MalT is the ATP-dependent transcriptional activator of the maltose system in Enterobacterales, and the target here is a portion of that protein. The site combines an exposed β-strand, the helices beside it and their connecting loops.

Target sequence: MLIPSKLSRPVRLQNTVVRERLLTKLASAGNYRLVLVNGPAGYGKTTLLAQWAEENAHLGWFSLDESDNQPERFASYLIAALQQATGGHCSKSEAMSQKHQYATLSALFAQLFIELSDWSAPLCLVIDDYHLITNAQIHEAMRFFLRHQPDNLTVILLSRTLPPTGHR

Starting 70-residue minibinder: MSDYKEKFEILREIFPIDPDLLDSEGYVKNGDDYYKLVFDPDDEDVVYVNYKNKDGEKVVIKLRVKLIQI

Predicted complex (target, then binder):
């Protein structure tokens, strides 16, 4: 059960200023396996990526909230984002994720990569608010993802820095 | 301002480097698999992820990582 607004790109706000220097850095994003966009809350990370996303044909977007610090929900949203970005190319993986028909997140992602093996166009996955993930099982799955993802896929993680407070 | 500090902090969340989990070769043990991050001294955008399995077989993945600090 997936909330559609969490898979939607943010709408470009009226009168948003184009940040040419930062957009230039993103123009080469496809040369990277992983792009990290970091900054304090309210500093325009989501707006920057939304401006950049207007120029990308195959981009999946997944906005985290705290309930997604649960492995099954995280994986379901991630795969749904790629299913949308590819126009339905990941249907077996999406069914497996929604029916919980997998032993581990890594096994589910391995099936996803099998389905993506035929996909040759540049592909991008944006995960917004990745700093909300503290679950070690999700981080382990992301290590597997980054190791085995197809070469034409770029993962973009938006994260914010929080002041140290003595607890997480 | 150094981008390496922020990049390392973010990567460390995904690839924790806990001294209590290191083996004698400097790999972090994670179940049956081990990894070690090696930064390229000549290219700030390149991190090598050195993996080994429980049989000692090693593979190196070149992870090209860009940090965009806002």
């Amino acid at each position: 059960m997936l909330i559609p607004s969490k898979l939607s790109r943010p709408v470009r706000l009226q009168n948003t200023v184009v940040r040419e220097r930062l957009l230039t850095k993103l123009a080469s994003a496809g040369n990277y396996r992983l792009v990290l966009v970091n900054g304090p809350a309210g500093y325009g990370k989501t707006t920057l990526l939304a401006q950049w996303a207007e120029e990308n044909a195959h981009l999946g977007w997944f906005s985290l909230d705290e309930s997604d610090n649960q492995p099954e929900r995280f994986a379901s949203y991630l795969i749904a984002a790629l299913q949308q970005a590819t126009g339905g190319h990941c249907s077996k993986s999406e069914a497996m994720s929604q029916k919980h028909q997998y032993a581990t997140l890594s096994a589910l992602f391995a099936q996803l990569f099998i389905e993506l093996s035929d996909w040759s166009a540049p592909l991008c996955l944006v995960i917004d608010d990745y700093h909300l993930i503290t679950n070690a099982q999700i981080h382990e799955a992301m290590r597997f993802f980054l190791r085995h993802q197809p070469d034409n896929l770029t993962v973009i993680l938006l994260s914010r820095t929080l002041p140290p407070t003595g607890h997480r | 301002m150094s981008d390496y500090k922020e990049k390392f902090e973010i990567l460390r969340e995904i690839f924790p480097i806990d001294p209590d989990l290191l083996d004698s070769e400097g790999y972090v043990k994670n179940g049956d698999d081990y990894y070690k991050l090696v930064f390229d001294p000549d290219d700030e955008d390149v991190v090598y992820v050195n993996y080994k399995n429980k049989d000692g077989e090693k593979v190196v993945i070149k992870l090209r990582v860009k940090l965009i600090q806002i």

All structures and outcomes below are computational predictions, with no assay behind them. Each round makes paired replacements in the binder and is compared with the parent, the best design up to that point.

## Round 1: positions 14 and 64

For I14Q/R64F, the predicted binding verdict is strongly unfavorable. In the parent, I14 of helix 1 rests against target Y130 and L146, while R64 of strand 4 lies along target Y32. Glutamine makes a hydrophobic contact polar, and phenylalanine removes a charge. Either could be costly, but the variant cannot be placed reliably on the target.

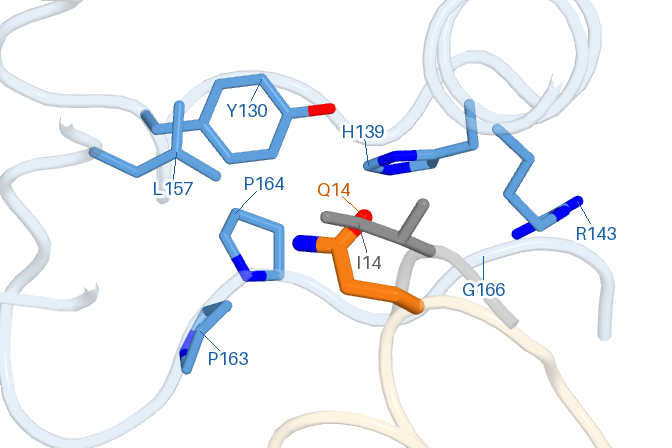
I14Q near target Y130, H139 and R143, with the old side chain gray, the new one orange and target residues blue. In every panel, a dashed line is a polar contact in that particular model; the text follows the consensus of the predictions, so the two can differ.

## Round 2: positions 14 and 63

With I14R/L63M, the binder is predicted to grip the target far worse. Arginine brings charge to the hydrophobic contact at position 14, and methionine replaces a strand 4 leucine that leans on target R33. Again no dependable pose emerges, consistent with position 14 tolerating polar groups poorly.

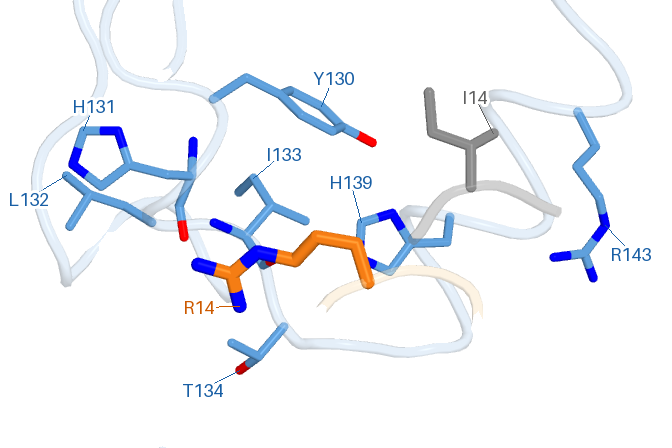
I14R laid onto the parent's pose, near target Y130, H139 and R143.

## Round 3: positions 14 and 63

Predicted affinity following I14V/L63V turns out lower. V14 keeps the backbone hydrogen bond to target R143 but no longer reaches Y130 or L146. V63 retains target R33 and adds L146, without rescuing the pair. Hydrophobicity alone may be insufficient at position 14 if the side chain is too short.

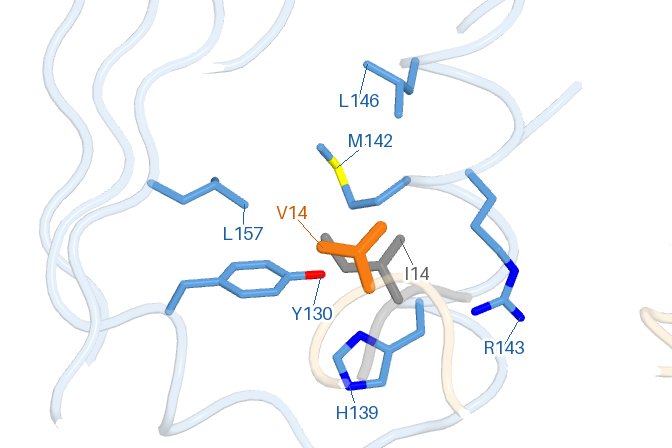
I14V with target Y130, R143 and L146.

## Round 4: positions 30 and 66

The N30Y/K66L variant is expected to lose affinity. In strand 1, N30 donates or accepts a hydrogen bond with target R143, whereas tyrosine merely rests against R143 and A136. In strand 4, L66 preserves the lysine's contacts with target Y32 and V35 and its backbone pairing. The lost hydrogen bond is one plausible cost, though binder I68 also slips from target K25.

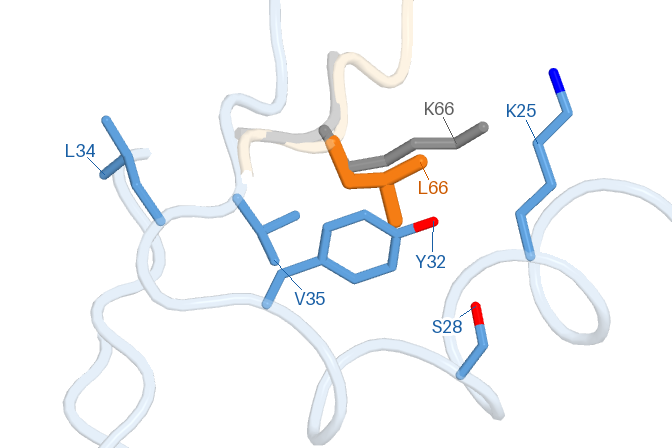
K66L with target K25, Y32 and V35.

## Round 5: positions 15 and 30

For F15H/N30V, the computed verdict is strongly unfavorable. F15, in the loop after helix 1, normally lies against target R143 and L146. Histidine is smaller and more polar, and valine cannot reproduce the side-chain hydrogen bond from N30 to R143. Disturbing both partners of this arginine may explain why no reliable complex is obtained.

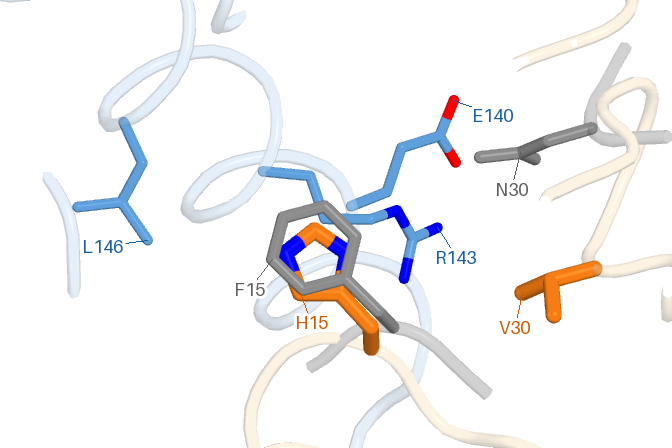
F15H/N30V with target E140, R143 and L146.

## Round 6: positions 51 and 64

With Y51R/R64L, the modelled binder holds the target less well. Y51 of strand 3 lies against target R147, so arginine here brings like charges together. The pose also shifts: the backbone at position 64 pairs with target L34 and L36 instead of R33 and L34. Binder I14 loses target L146, and binder D45 leaves target Y32 for K25. Both repulsion and the altered strand register may contribute.

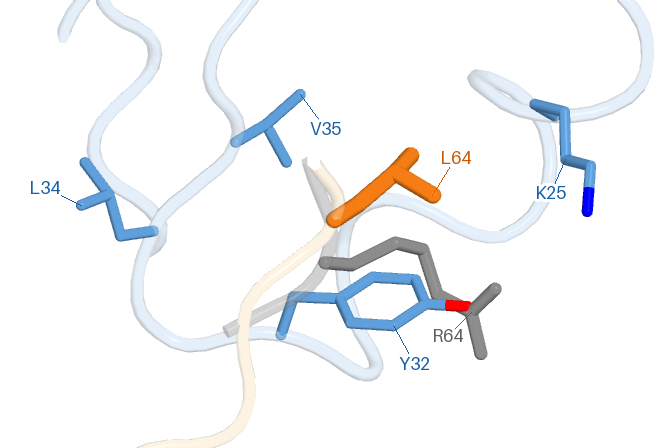
R64L with target K25, Y32, L34 and V35, the old binder laid onto the new pose.

## Round 7: positions 14 and 35

Computed affinity after I14V/Y35F is lower. F35, in strand 2, rests on target R143 as the tyrosine did, while V14 again loses target Y130 and L146. The same loss with a different accompanying replacement strengthens the inference that valine is too small here.

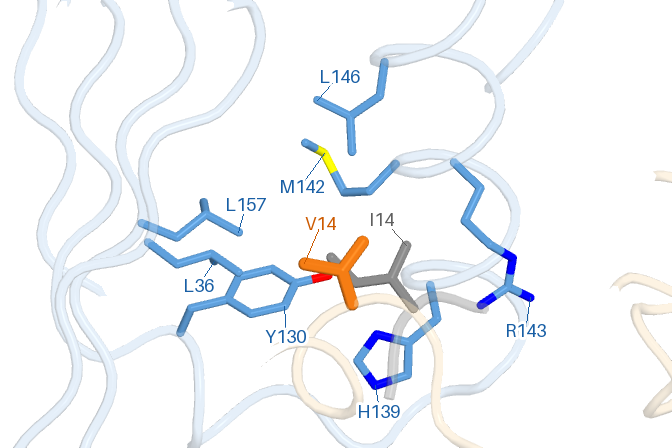
I14V with target L36, Y130, R143 and L146.

## Round 8: positions 10 and 13

The I10T/E13K variant is predicted to gain affinity. Both positions lie in helix 1. T10 keeps the isoleucine's contact with target L36 and turns a simple contact with N38 into a hydrogen bond, suiting a spot with both nonpolar and polar neighbors. K13, like the glutamate, only grazes target H139. Binder D33 gains a salt bridge with target R143, although it also approaches the like-charged E140. The two replacements cannot be credited separately, and together they become the parent.

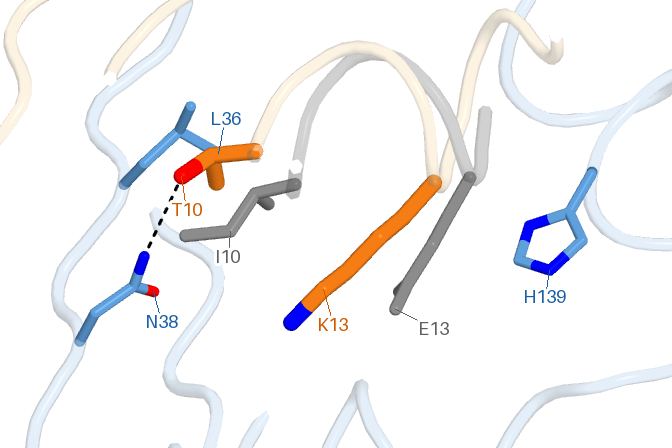
I10T/E13K with target L36, N38 and H139.

## Round 9: positions 64 and 70

For R64Q/I70K, the predicted verdict is strongly unfavorable. In the parent, R64 lies along target Y32 and hydrogen-bonds to the N31 backbone, while the terminal I70 nestles against target V37, Y43 and K45. Glutamine has less reach than arginine, and lysine would put positive charge near K45. These explanations are tentative because the variant's placement is uncertain.

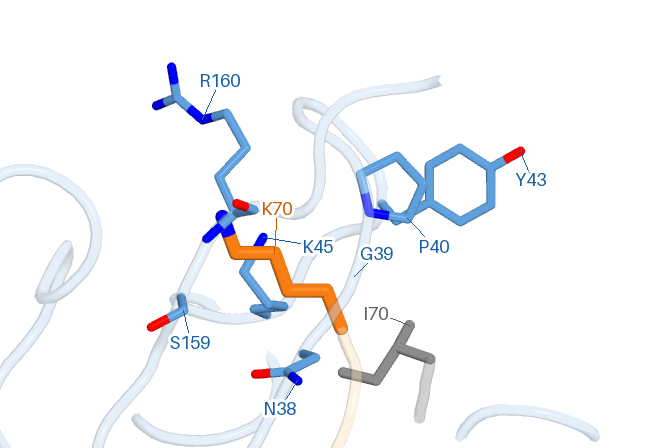
I70K laid onto the parent's pose, near target N38, Y43 and K45.

## Round 10: positions 65 and 69

With V65W/Q69T, the binder is expected to grip less tightly. On strand 4, tryptophan meets the same target residues as valine, L34 and L36, and position 69 remains marginal beside target N38. Binder L11 and I14, however, lose target L36 and L146 respectively, suggesting that the bulky ring displaces helix 1.

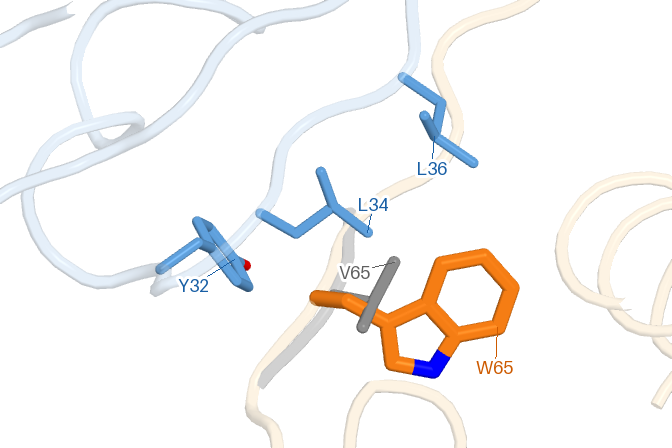
V65W with target Y32, L34 and L36.

## Round 11: positions 13 and 63

Modelled affinity following K13S/L63Y turns out lower. S13 gains a backbone hydrogen bond to target H139. Y63 keeps target R33, adds L146 and hydrogen-bonds to the R147 backbone. These apparent gains do not explain the decline.

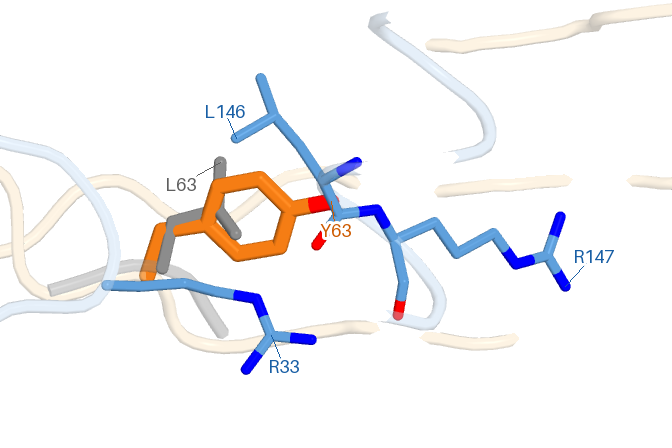
L63Y with target R33, L146 and R147.

## Round 12: positions 30 and 70

The N30W/I70L variant is predicted to lose affinity. W30 covers target A136 and R143, where this parent's asparagine makes only a glancing contact with R143. L70 keeps the isoleucine's partners and adds target L22 and N38. The contacts give no clear cause, although both aromatic replacements at position 30 accompany a decline.

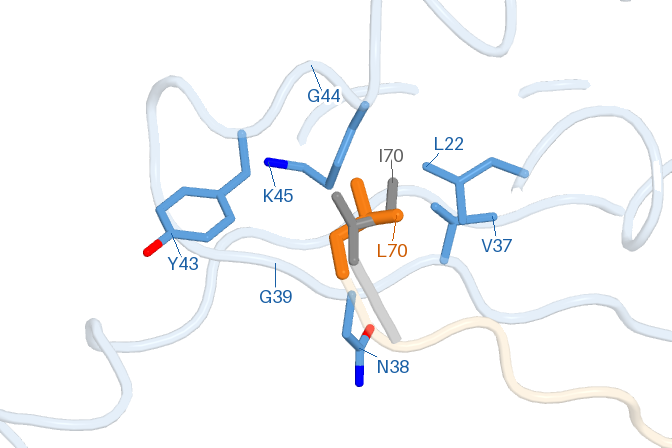
I70L with target L22, V37, Y43 and K45.

## Round 13: positions 14 and 68

For I14L/I68V, the computed verdict is unfavorable. L14 retains target Y130 but loses L146. On strand 4, V68 keeps its backbone pairing but gives up target K25, L26 and V35, touching V37 instead. Isoleucine probably fills both spaces better, though binder D33 also switches its salt bridge from target R143 to R147.

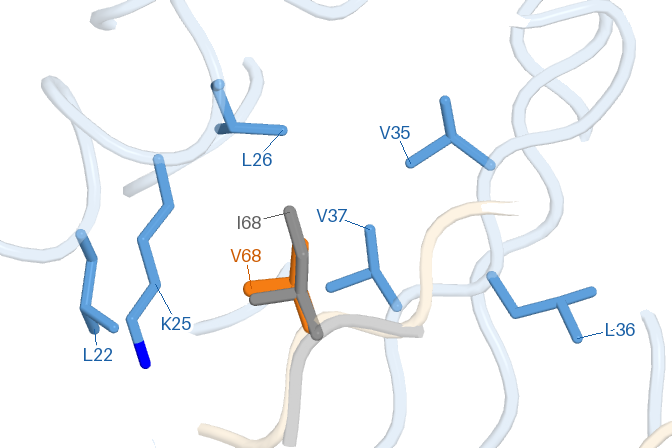
I68V with target K25, L26, V35 and V37.

## Round 14: positions 45 and 66

With D45N/K66L, the binder is predicted to grip about as well as the parent, which is retained. The loop residue N45 still touches target Y32 but lacks the aspartate's hydrogen bond to it. L66 again reproduces the lysine's contacts, suggesting that these need an aliphatic chain more than a charge. Elsewhere, binder I14 gains target M142 and R143 while binder L11 loses target L36.

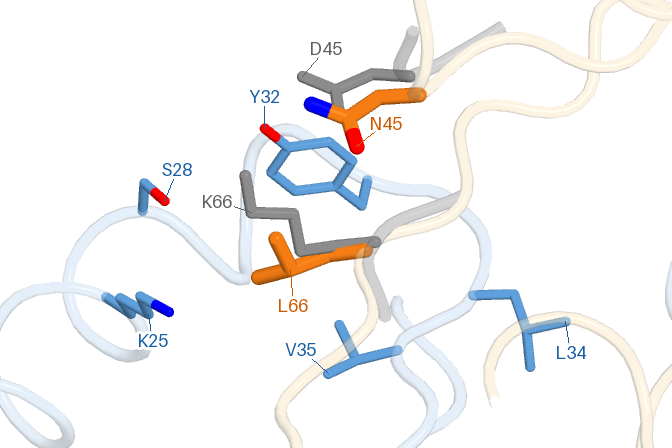
K66L/D45N with target K25, Y32 and V35.

## Round 15: positions 13 and 51

Predicted affinity after K13R/Y51R is far lower. R13 gains a backbone hydrogen bond to target H139, but R51 replaces the tyrosine's snug contact with target R147 by a close approach of positive charges. Binder D33 also loses its salt bridge to target R143. As in round 6, repulsion at position 51 is a plausible cause.

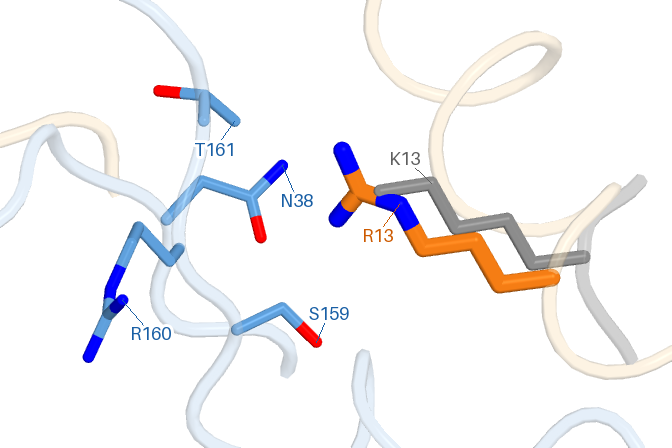
K13R with target N38, S159, R160 and T161.

## Round 16: positions 63 and 66

The L63R/K66L variant is expected to gain affinity, and it becomes the parent. R63 keeps target R33, reaches L146, hydrogen-bonds to the backbones of L146, R147 and Q149, and forms a salt bridge with D151. Arginine suits such a site, since its tip can serve both backbone carbonyls and a carboxylate. L66 keeps the lysine's contacts, so the visible gains center on R63, although it is never tested alone. Binder T10 also moves its hydrogen bond from target N38 to S159, and binder I14 loses target L146.

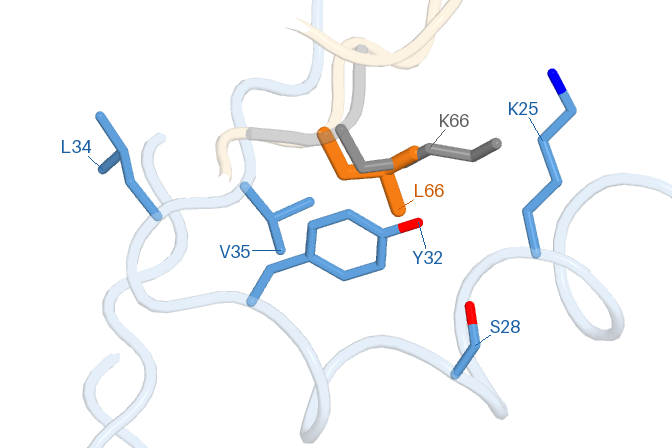
K66L with target K25, Y32 and V35.

## What the target favors

The best design overall carries I10T/E13K/L63R/K66L. Its interface is modelled with confidence, and it is predicted to bind better than the starting design.

Final sequence: MSDYKEKFETLRKIFPIDPDLLDSEGYVKNGDDYYKLVFDPDDEDVVYVNYKNKDGEKVVIKRRVLLIQI

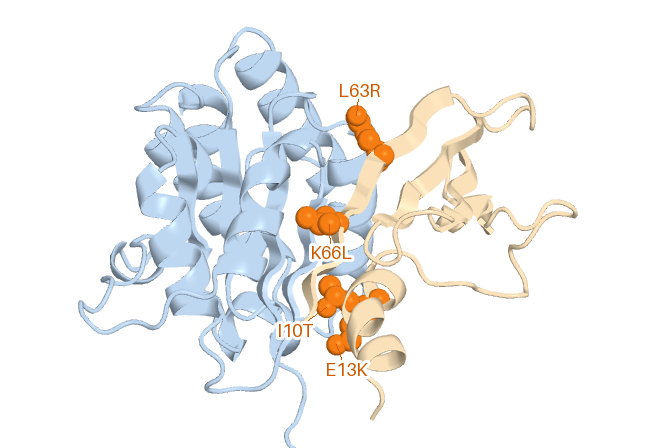
The final complex, with the target pale blue, the binder pale orange and side chains differing from the start as orange spheres.

The predictions favor a binder that extends the target's sheet, pairing residues 64 to 70 with the backbone of target R33 to N38. Along this edge, aliphatic side chains at 65 to 68 and at 70 cover target Y32 and L34 to V37, with isoleucine preferred at 68 and 70. Arginine remains the choice at 64, beside target Y32, and is favored at 63, where it can reach target D151 and nearby carbonyls.

Against the target's helical face, the predictions favor isoleucine at 14 and phenylalanine at 15, covering target Y130, M142, R143 and L146. Threonine at 10, accompanied by lysine at 13, suits the boundary between target L36 and its polar neighbors. Target R143 and R147 are served by binder N30, D33, Y35 and Y51, a mixture of polar, acidic and aromatic groups.

With the caveat that every replacement is tested in a pair, the predictions argue against polar or shorter side chains at 14, aromatic bulk at 30 or 65, and positive charge at 51 or 70. Additional contacts alone do not reliably improve predicted binding.